Designing a minibinder against a bacterial gamma-glutamylcyclotransferase

Target sequence: MITKLQPHQVFVYGANLAGRHGAGAAKQAMQWGAVYGRDGLSGQTYGICTKDAQIRTLPLHRIQEHVSEFLYESEERPQLEFLVTRIGCGLAGYTDEQIAPMFRHASANVKLPELWVKLLSAQQK

Starting binder sequence: MDLDRIPSNGEEYFAALRRLSRAEQLAAVTDFIRYNARVVAKVLRKGEEAPGELSPKEQRLYAFLKQLDKEYGIGEILREIRRQ

In silico complex, binder last:
């Protein structure tokens, strides 16, 4: 569990399209600069949308589009370290096996959950 | 090569595409655009509305997208993506 951030670290959490950060990792992100009404990079946080404005889970292909954007943005900021939570899992309802492959070409400054690192290592396709 | 990944080197991407049949090339390019729809939309808008604000990486992606359109005629897909 991430409880502290160094100045160069960015907390990456599952957001909704309305930017309402009221539960789970999104509520935790408020202490590090997540802003009501905003996803993406804000303070020491990055919100990847996994739910719509009515807090219903997005289809996987929509989550993939947001993950792709995150990976592109993180690669542009190699001085930052992005600490990724298990977005799309738990309350959002997808499995780690469904979400982890979306991060398969994450750059070195993106730190994935240990389970996802193991899953990606075992998946050679 | 992962053809859904935004390439650092467009020439290598085109070389990988050309190993495929023409039909497979068009399918792969379409998948690439849709997979990266949010990034593509942002770069297209910026390149058309504020080209001086494109970073060097964004300039390379913008040029790559224009080359894809020239080679495969994907202007309609790009217009659809830009409207998002």
């Amino acid at each position: 569990m991430i409880t502290k951030l160094q100045p160069h670290q960015v907390f990456v959490y599952g957001a909704n399209l309305a930017g309402r950060h009221g539960a789970g990792a999104a509520k935790q992100a408020m202490q590090w600069g997540a802003v009501y009404g905003r996803d993406g990079l804000s303070g020491q946080t990055y919100g990847i949308c996994t739910k719509d404005a009515q807090i219903r889970t997005l289809p996987l292909h929509r989550i993939q589009e947001h993950v792709s954007e995150f990976l592109y943005e993180s690669e542009e900021r190699p001085q930052l370290e992005f600490l990724v939570t298990r977005i799309g899992c738990g309350l959002a309802g997808y499995t780690d096996e469904q979400i982890a492959p979306m991060f398969r070409h994450a750059s070195a400054n993106v730190k994935l959950p240990e389970l996802w690192v193991k899953l990606l290592s075992a998946q050679q396709k | 090569m992962d053809l859904d990944r935004i390439p650092s080197n467009g020439e290598e991407y085109f070389a990988a595409l050309r190993r495929l049949s023409r039909a497979e090339q068009l399918a792969a390019v379409t998948d690439f655009i849709r997979y990266n729809a949010r990034v593509v939309a942002k770069v297209l808008r910026k390149g058309e509305e504020a080209p001086g604000e494109l970073s060097p990486k964004e300039q390379r992606l913008y040029a790559f997208l224009k080359q894809l359109d020239k080679e495969y005629g994907i202007g309609e897909i790009l217009r659809e993506i830009r409207r998002q």

Every structure and every effect on binding described here was predicted by computation, not measured.

Step 1. The substitutions D2->R and V39->N were made in the starting binder. D2, in the N-terminal loop, had formed a salt bridge with target R104, and V39, in helix 2, had rested against target E69 and Y72. Predicted affinity was far lower, and the starting design remained the current lead. The variant could not be placed reliably on the target. An arginine facing R104 would turn attraction into repulsion, and asparagine would put a polar amide against the Y72 ring, so either could have been responsible.

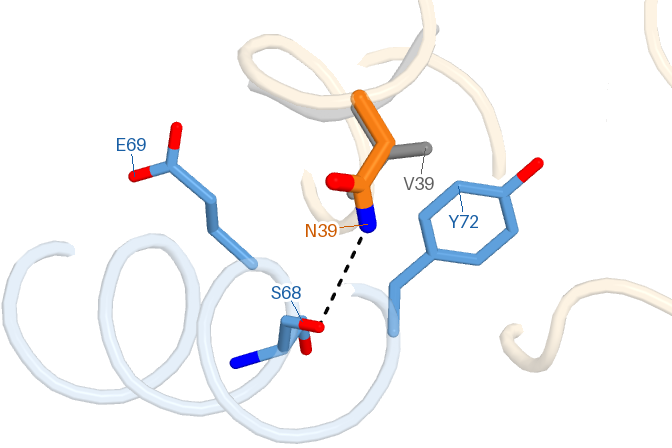
Binder V39->N near target S68, E69 and Y72, with the old side chain in gray, the new one in orange and target residues in blue. Throughout, dashed lines are the polar contacts of just the one model drawn; some don't hold up in repeat predictions, and the text doesn't count them.

Step 2. R5->A in the N-terminal loop was combined with R38->N in helix 2 and K57->H in helix 3. R5 had lain against target H105. R38 had touched target E65, hydrogen-bonded to H66 and paired with E69, while K57 had contacted target Y72 and E76 and paired with E75. The variant underperformed in silico and was set aside. A5 still reached H105, N38 hydrogen-bonded to E69, and H57 lay against Y72 and E75 with a hydrogen bond to E76. Binder E58 gained a contact with Y72 as binder I6 lost one. Giving up three positive charges near a largely acidic surface may have been the cost.

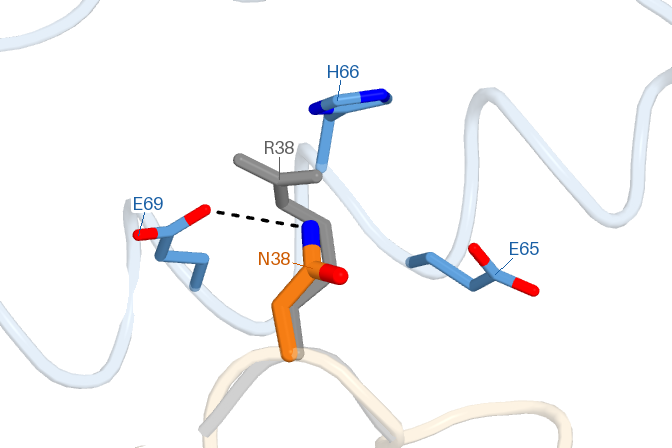
Binder R38->N with target E65, H66 and E69.

Step 3. R5->A was next paired with K42->L. R5 had contacted target H105, and K42, in helix 2, had formed salt bridges with target E69 and E73. The pair was predicted to impair binding, so the lead stood. A5 again kept its contact, but L42 found no lasting partner. Leucine has nothing to offer two carboxylates, which made the lost salt bridges a likely cause, although shortening R5 may have contributed.

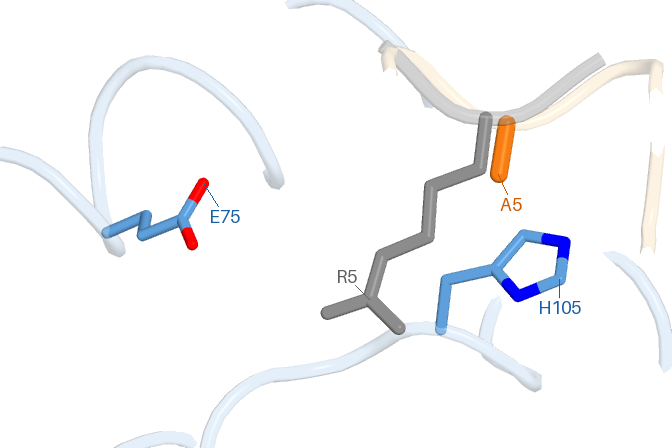
Binder R5->A with target E75 and H105.

Step 4. K57->E and E58->R exchanged neighboring charges in helix 3. K57 had paired with target E75 and touched Y72 and E76, whereas E58 had only grazed Y72. This design was expected to be a weaker binder and was not kept. R58 engaged target Y72 and formed a salt bridge with E76, but E57 lost steady contact, probably repelled by the target's glutamates. Binder I6 also left Y72, and binder R38 lost its hydrogen bond to target H66. The new salt bridge apparently did not cover these losses.

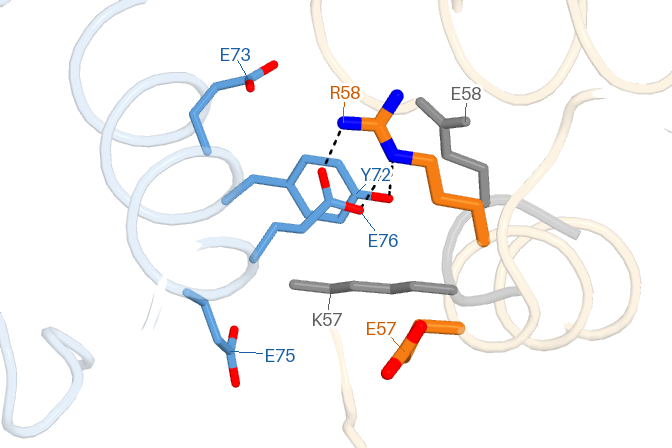
Binder K57->E and E58->R with target Y72, E73, E75 and E76.

Step 5. D2->N neutralized the partner of target R104, and V39->Y enlarged the residue lying against target E69 and Y72. The variant heavily underperformed the starting design in silico and was dropped. No dependable complex emerged. Tyrosine may have been too bulky for the space beside Y72, but this step, like step 1, also removed the charge at binder position 2.

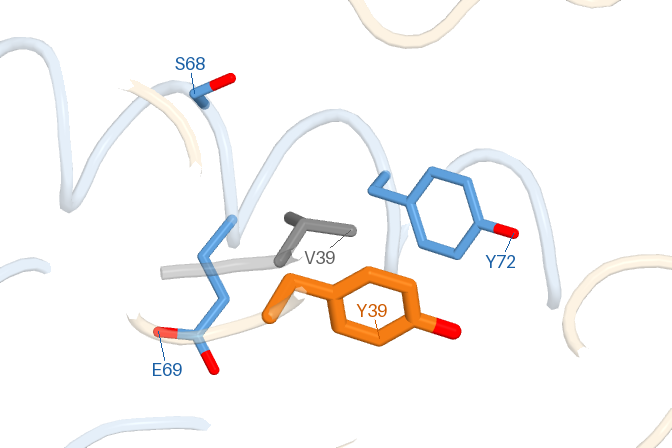
Binder V39->Y with target S68, E69 and Y72.

Step 6. R38->N and K57->H returned, now with Q84->R at the C-terminus. R38 had engaged target E65, H66 and E69, K57 had engaged target Y72, E75 and E76, and Q84 had made no lasting contact. Predicted affinity was higher, and this variant became the current lead. N38 hydrogen-bonded to H66 and E69, H57 bonded to E75 and, through its backbone, to Y72, and R84 formed a salt bridge with E65 despite the nearby positive charge of target R62. Binder Y35 gained hydrogen bonds to target Q64 and R104, and binder E58 gained a backbone bond to Y72. The contrast with step 2 suggested that keeping R5, adding R84 or both made the difference.

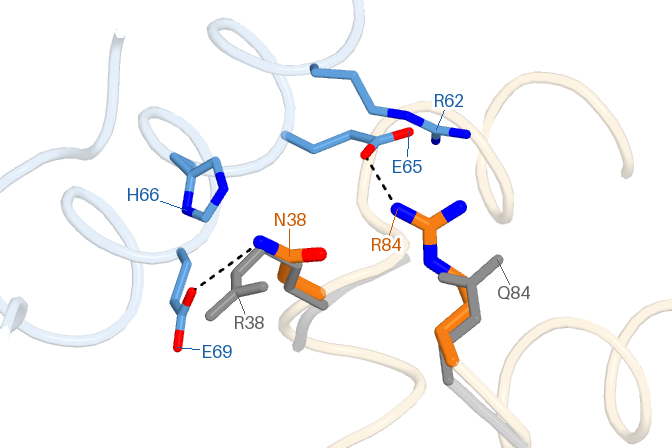
Binder R38->N and Q84->R with target R62, E65, H66 and E69.

Step 7. The new lead received D2->Q and R34->E. D2 had paired with target R104 and hydrogen-bonded to H105, while R34, in helix 2, had only brushed target E65. The combination was predicted to be very harmful and was discarded. Its placement on the target was too uncertain to interpret. Glutamine could not have kept the salt bridge, and E34 would have brought negative charge toward an acidic helix.

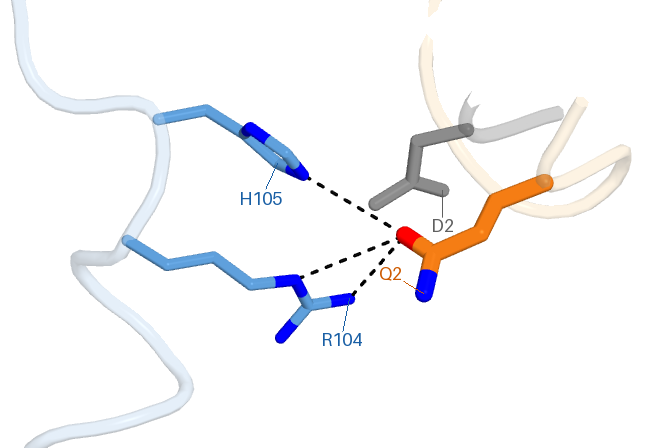
Binder D2->Q with target R104 and H105.

Step 8. D2->E, N36->E and E58->P were tried together. D2 had held target R104 and H105, N36 in helix 2 had hydrogen-bonded to target S68, and E58 had contacted target Y72 while sitting near the like charge of E76. A much weaker binder was expected, and the lead was unchanged. There was no trustworthy model of the complex. E2 preserved the charge but lengthened the side chain, E36 added acid near target glutamates, and proline could have distorted helix 3. Their effects could not be separated.

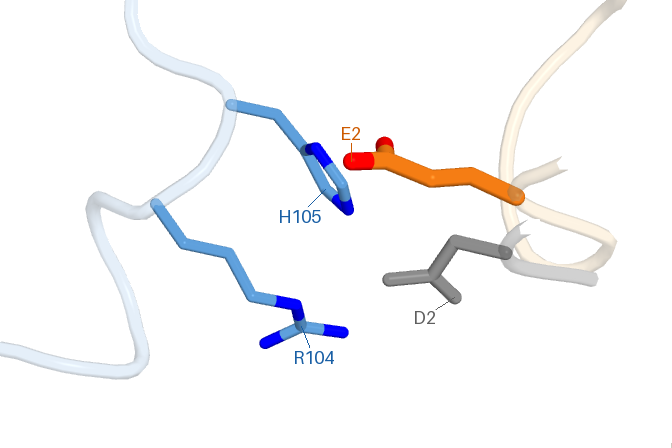
Binder D2->E, overlaid on the earlier design's pose, with target R104 and H105.

Step 9. N36->H and V39->A both altered helix 2, where N36 had hydrogen-bonded to target S68 and V39 had touched target E69 and Y72. The variant outperformed the current lead in silico and replaced it. H36 rested against S68, and A39 touched only Y72. Binder D4 picked up a salt bridge with target R104, binder Y35 a backbone hydrogen bond to S68, and binder H57 a bond to the backbone of Y72, while binder E58 lost its hold on that tyrosine. A small nonpolar side chain at 39 may have let the helix seat more closely, consistent with the asparagine and tyrosine variants, though H36 could share the credit.

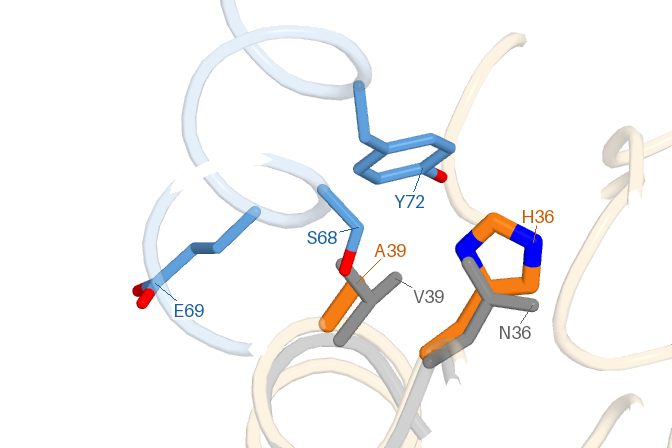
Binder N36->H and V39->A with target S68, E69 and Y72.

Step 10. D2->V was combined with N38->Q. In this lead, D2 had hydrogen-bonded to target H105, and N38 had touched target E65 and bonded to H66 and E69. Predicted affinity fell sharply, and neither substitution was carried forward. The binder had no well-defined position on the target. Valine's side chain cannot hydrogen-bond, and glutamine's extra methylene may have pushed the amide out of register with its partners.

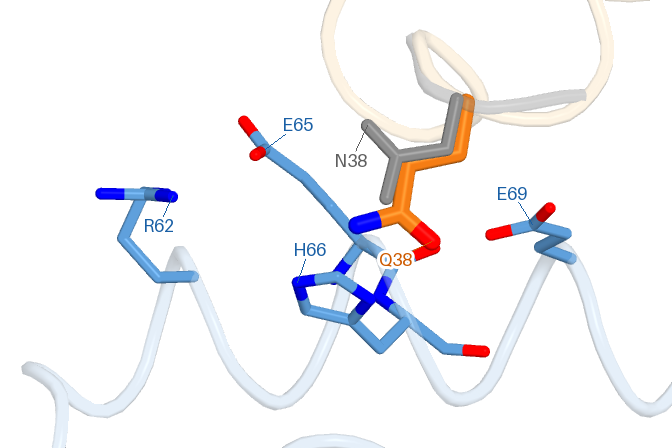
Binder N38->Q, overlaid on the earlier design's pose, with target R62, E65, H66 and E69.

Step 11. D4->G, N38->S and H57->A shortened three side chains. D4, in the N-terminal loop, had paired with target R104, N38 had bonded to target H66 and E69, and H57 had contacted target Y72 and E76. They were predicted to impair binding severely, leaving the lead in place. No reliable pose was obtained, plausibly because three separate parts of the interface were trimmed at once.

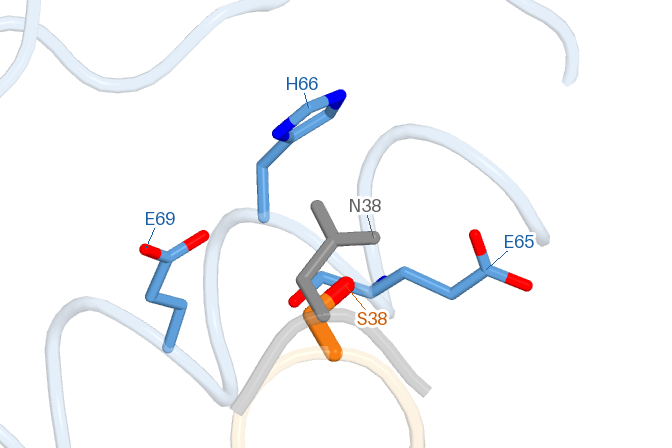
Binder N38->S with target E65, H66 and E69.

Step 12. N38->Q was tried again, this time with D2->N. The original residues had hydrogen-bonded to the target, N38 to H66 and E69, and D2 to H105. This variant too was expected to be a far weaker binder and was rejected. Its binding mode was unresolved. Keeping aspartate's shape at position 2 was therefore not enough, suggesting that its charge mattered, that glutamine fitted poorly at 38, or both.

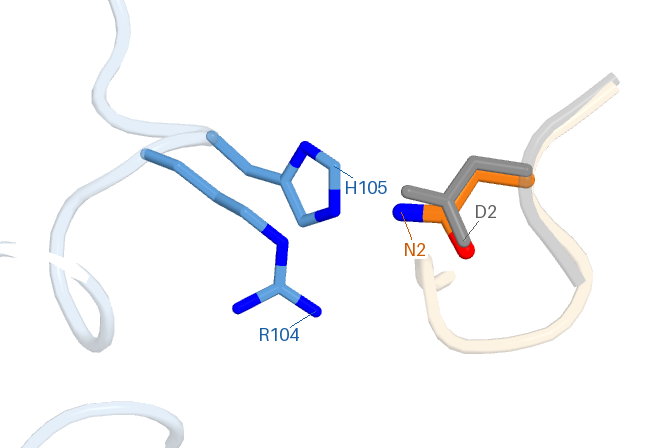
Binder D2->N, overlaid on the earlier design's pose, with target R104 and H105.

Step 13. E58->Q in helix 3 was paired with R83->E in helix 4. E58 had sat close to the like charge of target E76, and R83 had had no steady target partner. The pair was predicted to be helpful, and the variant became the current lead. Q58 only skimmed target Y72, E83 stayed clear of the target, and binder H36 lost its contact with target S68. Relief of the repulsion from E76 was a reasonable explanation, though the contacts revealed nothing about any contribution from E83.

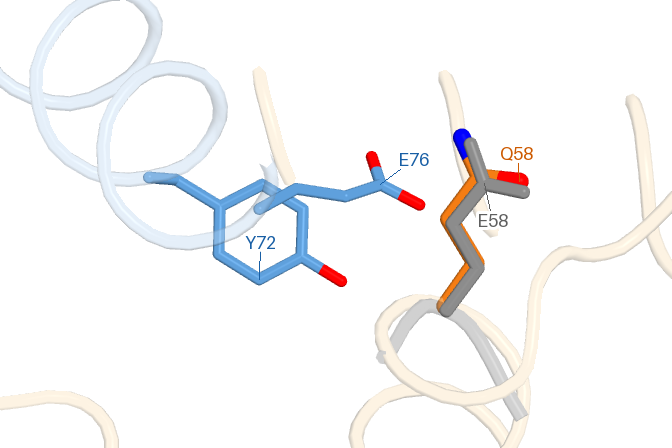
Binder E58->Q with target Y72 and E76.

Step 14. R34->L and K42->T removed two positive charges from helix 2. R34 had made only glancing contact with target E65, whereas K42 had bridged target E69 and E73. In silico the variant underperformed by a wide margin, and it was not retained. It could not be positioned with confidence. Threonine could not replace lysine's salt bridges, and the larger loss than in step 3 hinted that R34 might also matter.

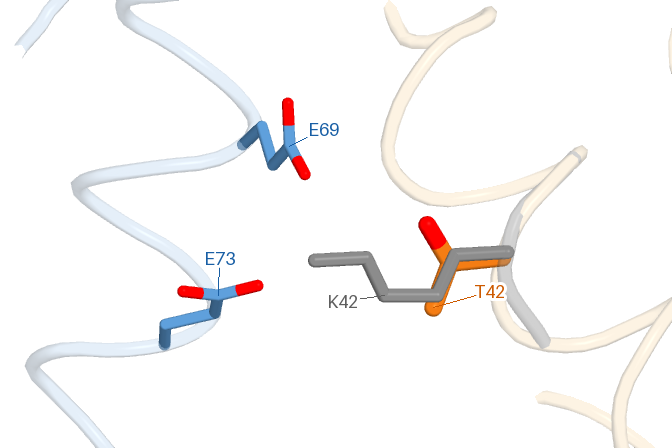
Binder K42->T, overlaid on the earlier design's pose, with target E69 and E73.

Step 15. R34->E was joined by L61->D in helix 3. R34 had lain at the fringe of target E65, and L61 had pressed against target Y72. Predicted affinity was much lower, so the lead held. No credible complex was found. Aspartate would put a charge in place of a hydrophobic contact with the ring, and both substitutions added acid opposite an acidic surface.

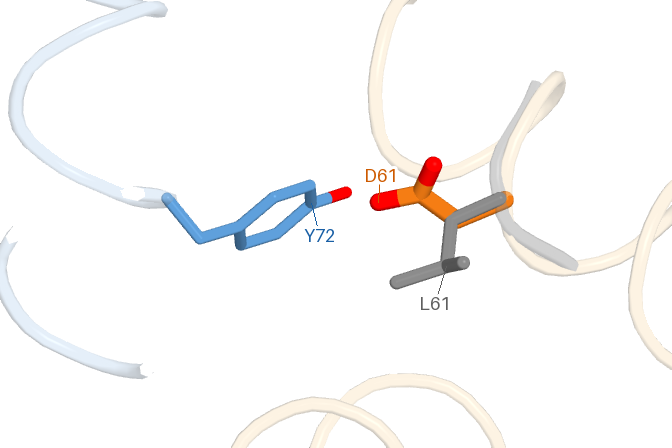
Binder L61->D, overlaid on the earlier design's pose, with target Y72.

Step 16. R5->Y, I6->V and R84->N changed both ends of the binder. R5 had touched target H105, I6 had touched target Y72, and R84 had paired with target E65 near R62. The set was predicted to be strongly harmful and was abandoned. The modelled pose was unreliable. Loss of the E65 salt bridge, a shorter reach toward Y72 and a bulky ring at position 5 were all possible causes.

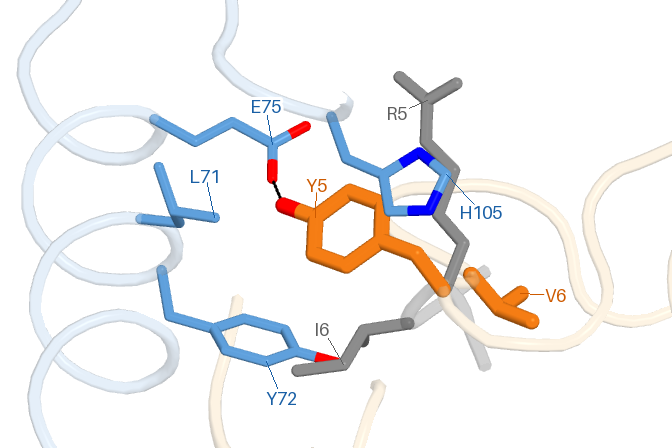
Binder R5->Y and I6->V with target L71, Y72, E75 and H105.

Step 17. R5->A and R34->E replaced the arginines that had rested on target H105 and grazed target E65, respectively. The result was expected to be a much weaker binder, and the lead stayed. Again no pose could be trusted. R5->A had accompanied milder losses in steps 2 and 3, on the starting design, so suspicion fell on R34->E. The faint contact of R34 did not explain so large an effect, but longer-range electrostatics or the binder's own stability might.

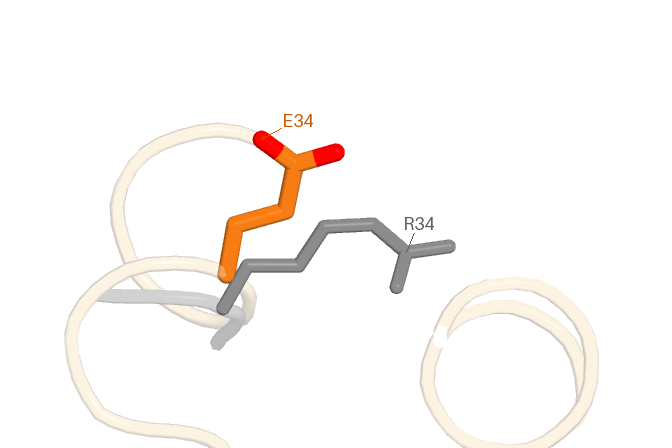
Binder R34->E, overlaid on the earlier design's pose, with no target residue close enough to be drawn.

The best design was the lead from step 13, carrying N36->H, R38->N, V39->A, K57->H, E58->Q, R83->E and Q84->R. It was predicted to bind far better than the starting design, with a confidently modelled interface.

Final binder sequence: MDLDRIPSNGEEYFAALRRLSRAEQLAAVTDFIRYHANAVAKVLRKGEEAPGELSPHQQRLYAFLKQLDKEYGIGEILREIRER

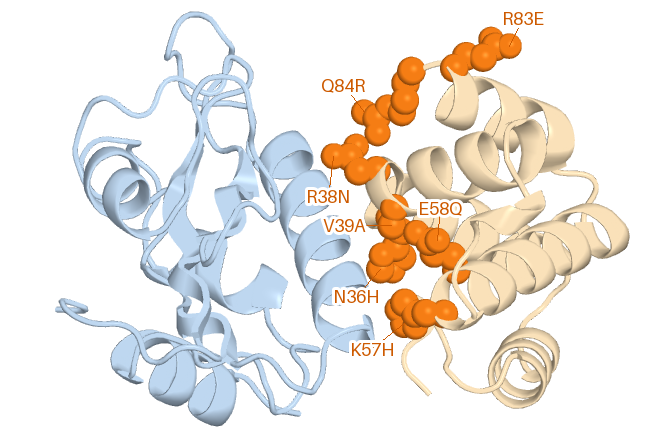
The final complex, with the target in pale blue, the binder in pale orange and side chains that differ from the start as orange spheres.

The predictions favored a binder that surrounded target Y72 with nonpolar side chains, here I6, A39, V43 and L61, together with the ring of H57. Along the target's acidic helix, they favored positive charges at binder K42, for E69 and E73, and at R84, for E65. Neutral polar groups served between and beside these charges: binder N38 bonded to target H66 and E69, binder S55 to E76, and binder Y35 to Q64, S68 and R104. At the target's R104 and H105 loop, the preferred arrangement was binder aspartates at 2 and 4, with R5 lying against the histidine.

The predictions disfavored acid at binder positions 34, 57 and 61, and a neutral amide at 58 appeared preferable to glutamate beside target E76. They also argued against a bulky or polar residue at 39, glutamine or serine at 38, and any of the tested replacements of D2, R5, R34 or K42. Because substitutions always came in groups, each of these preferences remained an inference.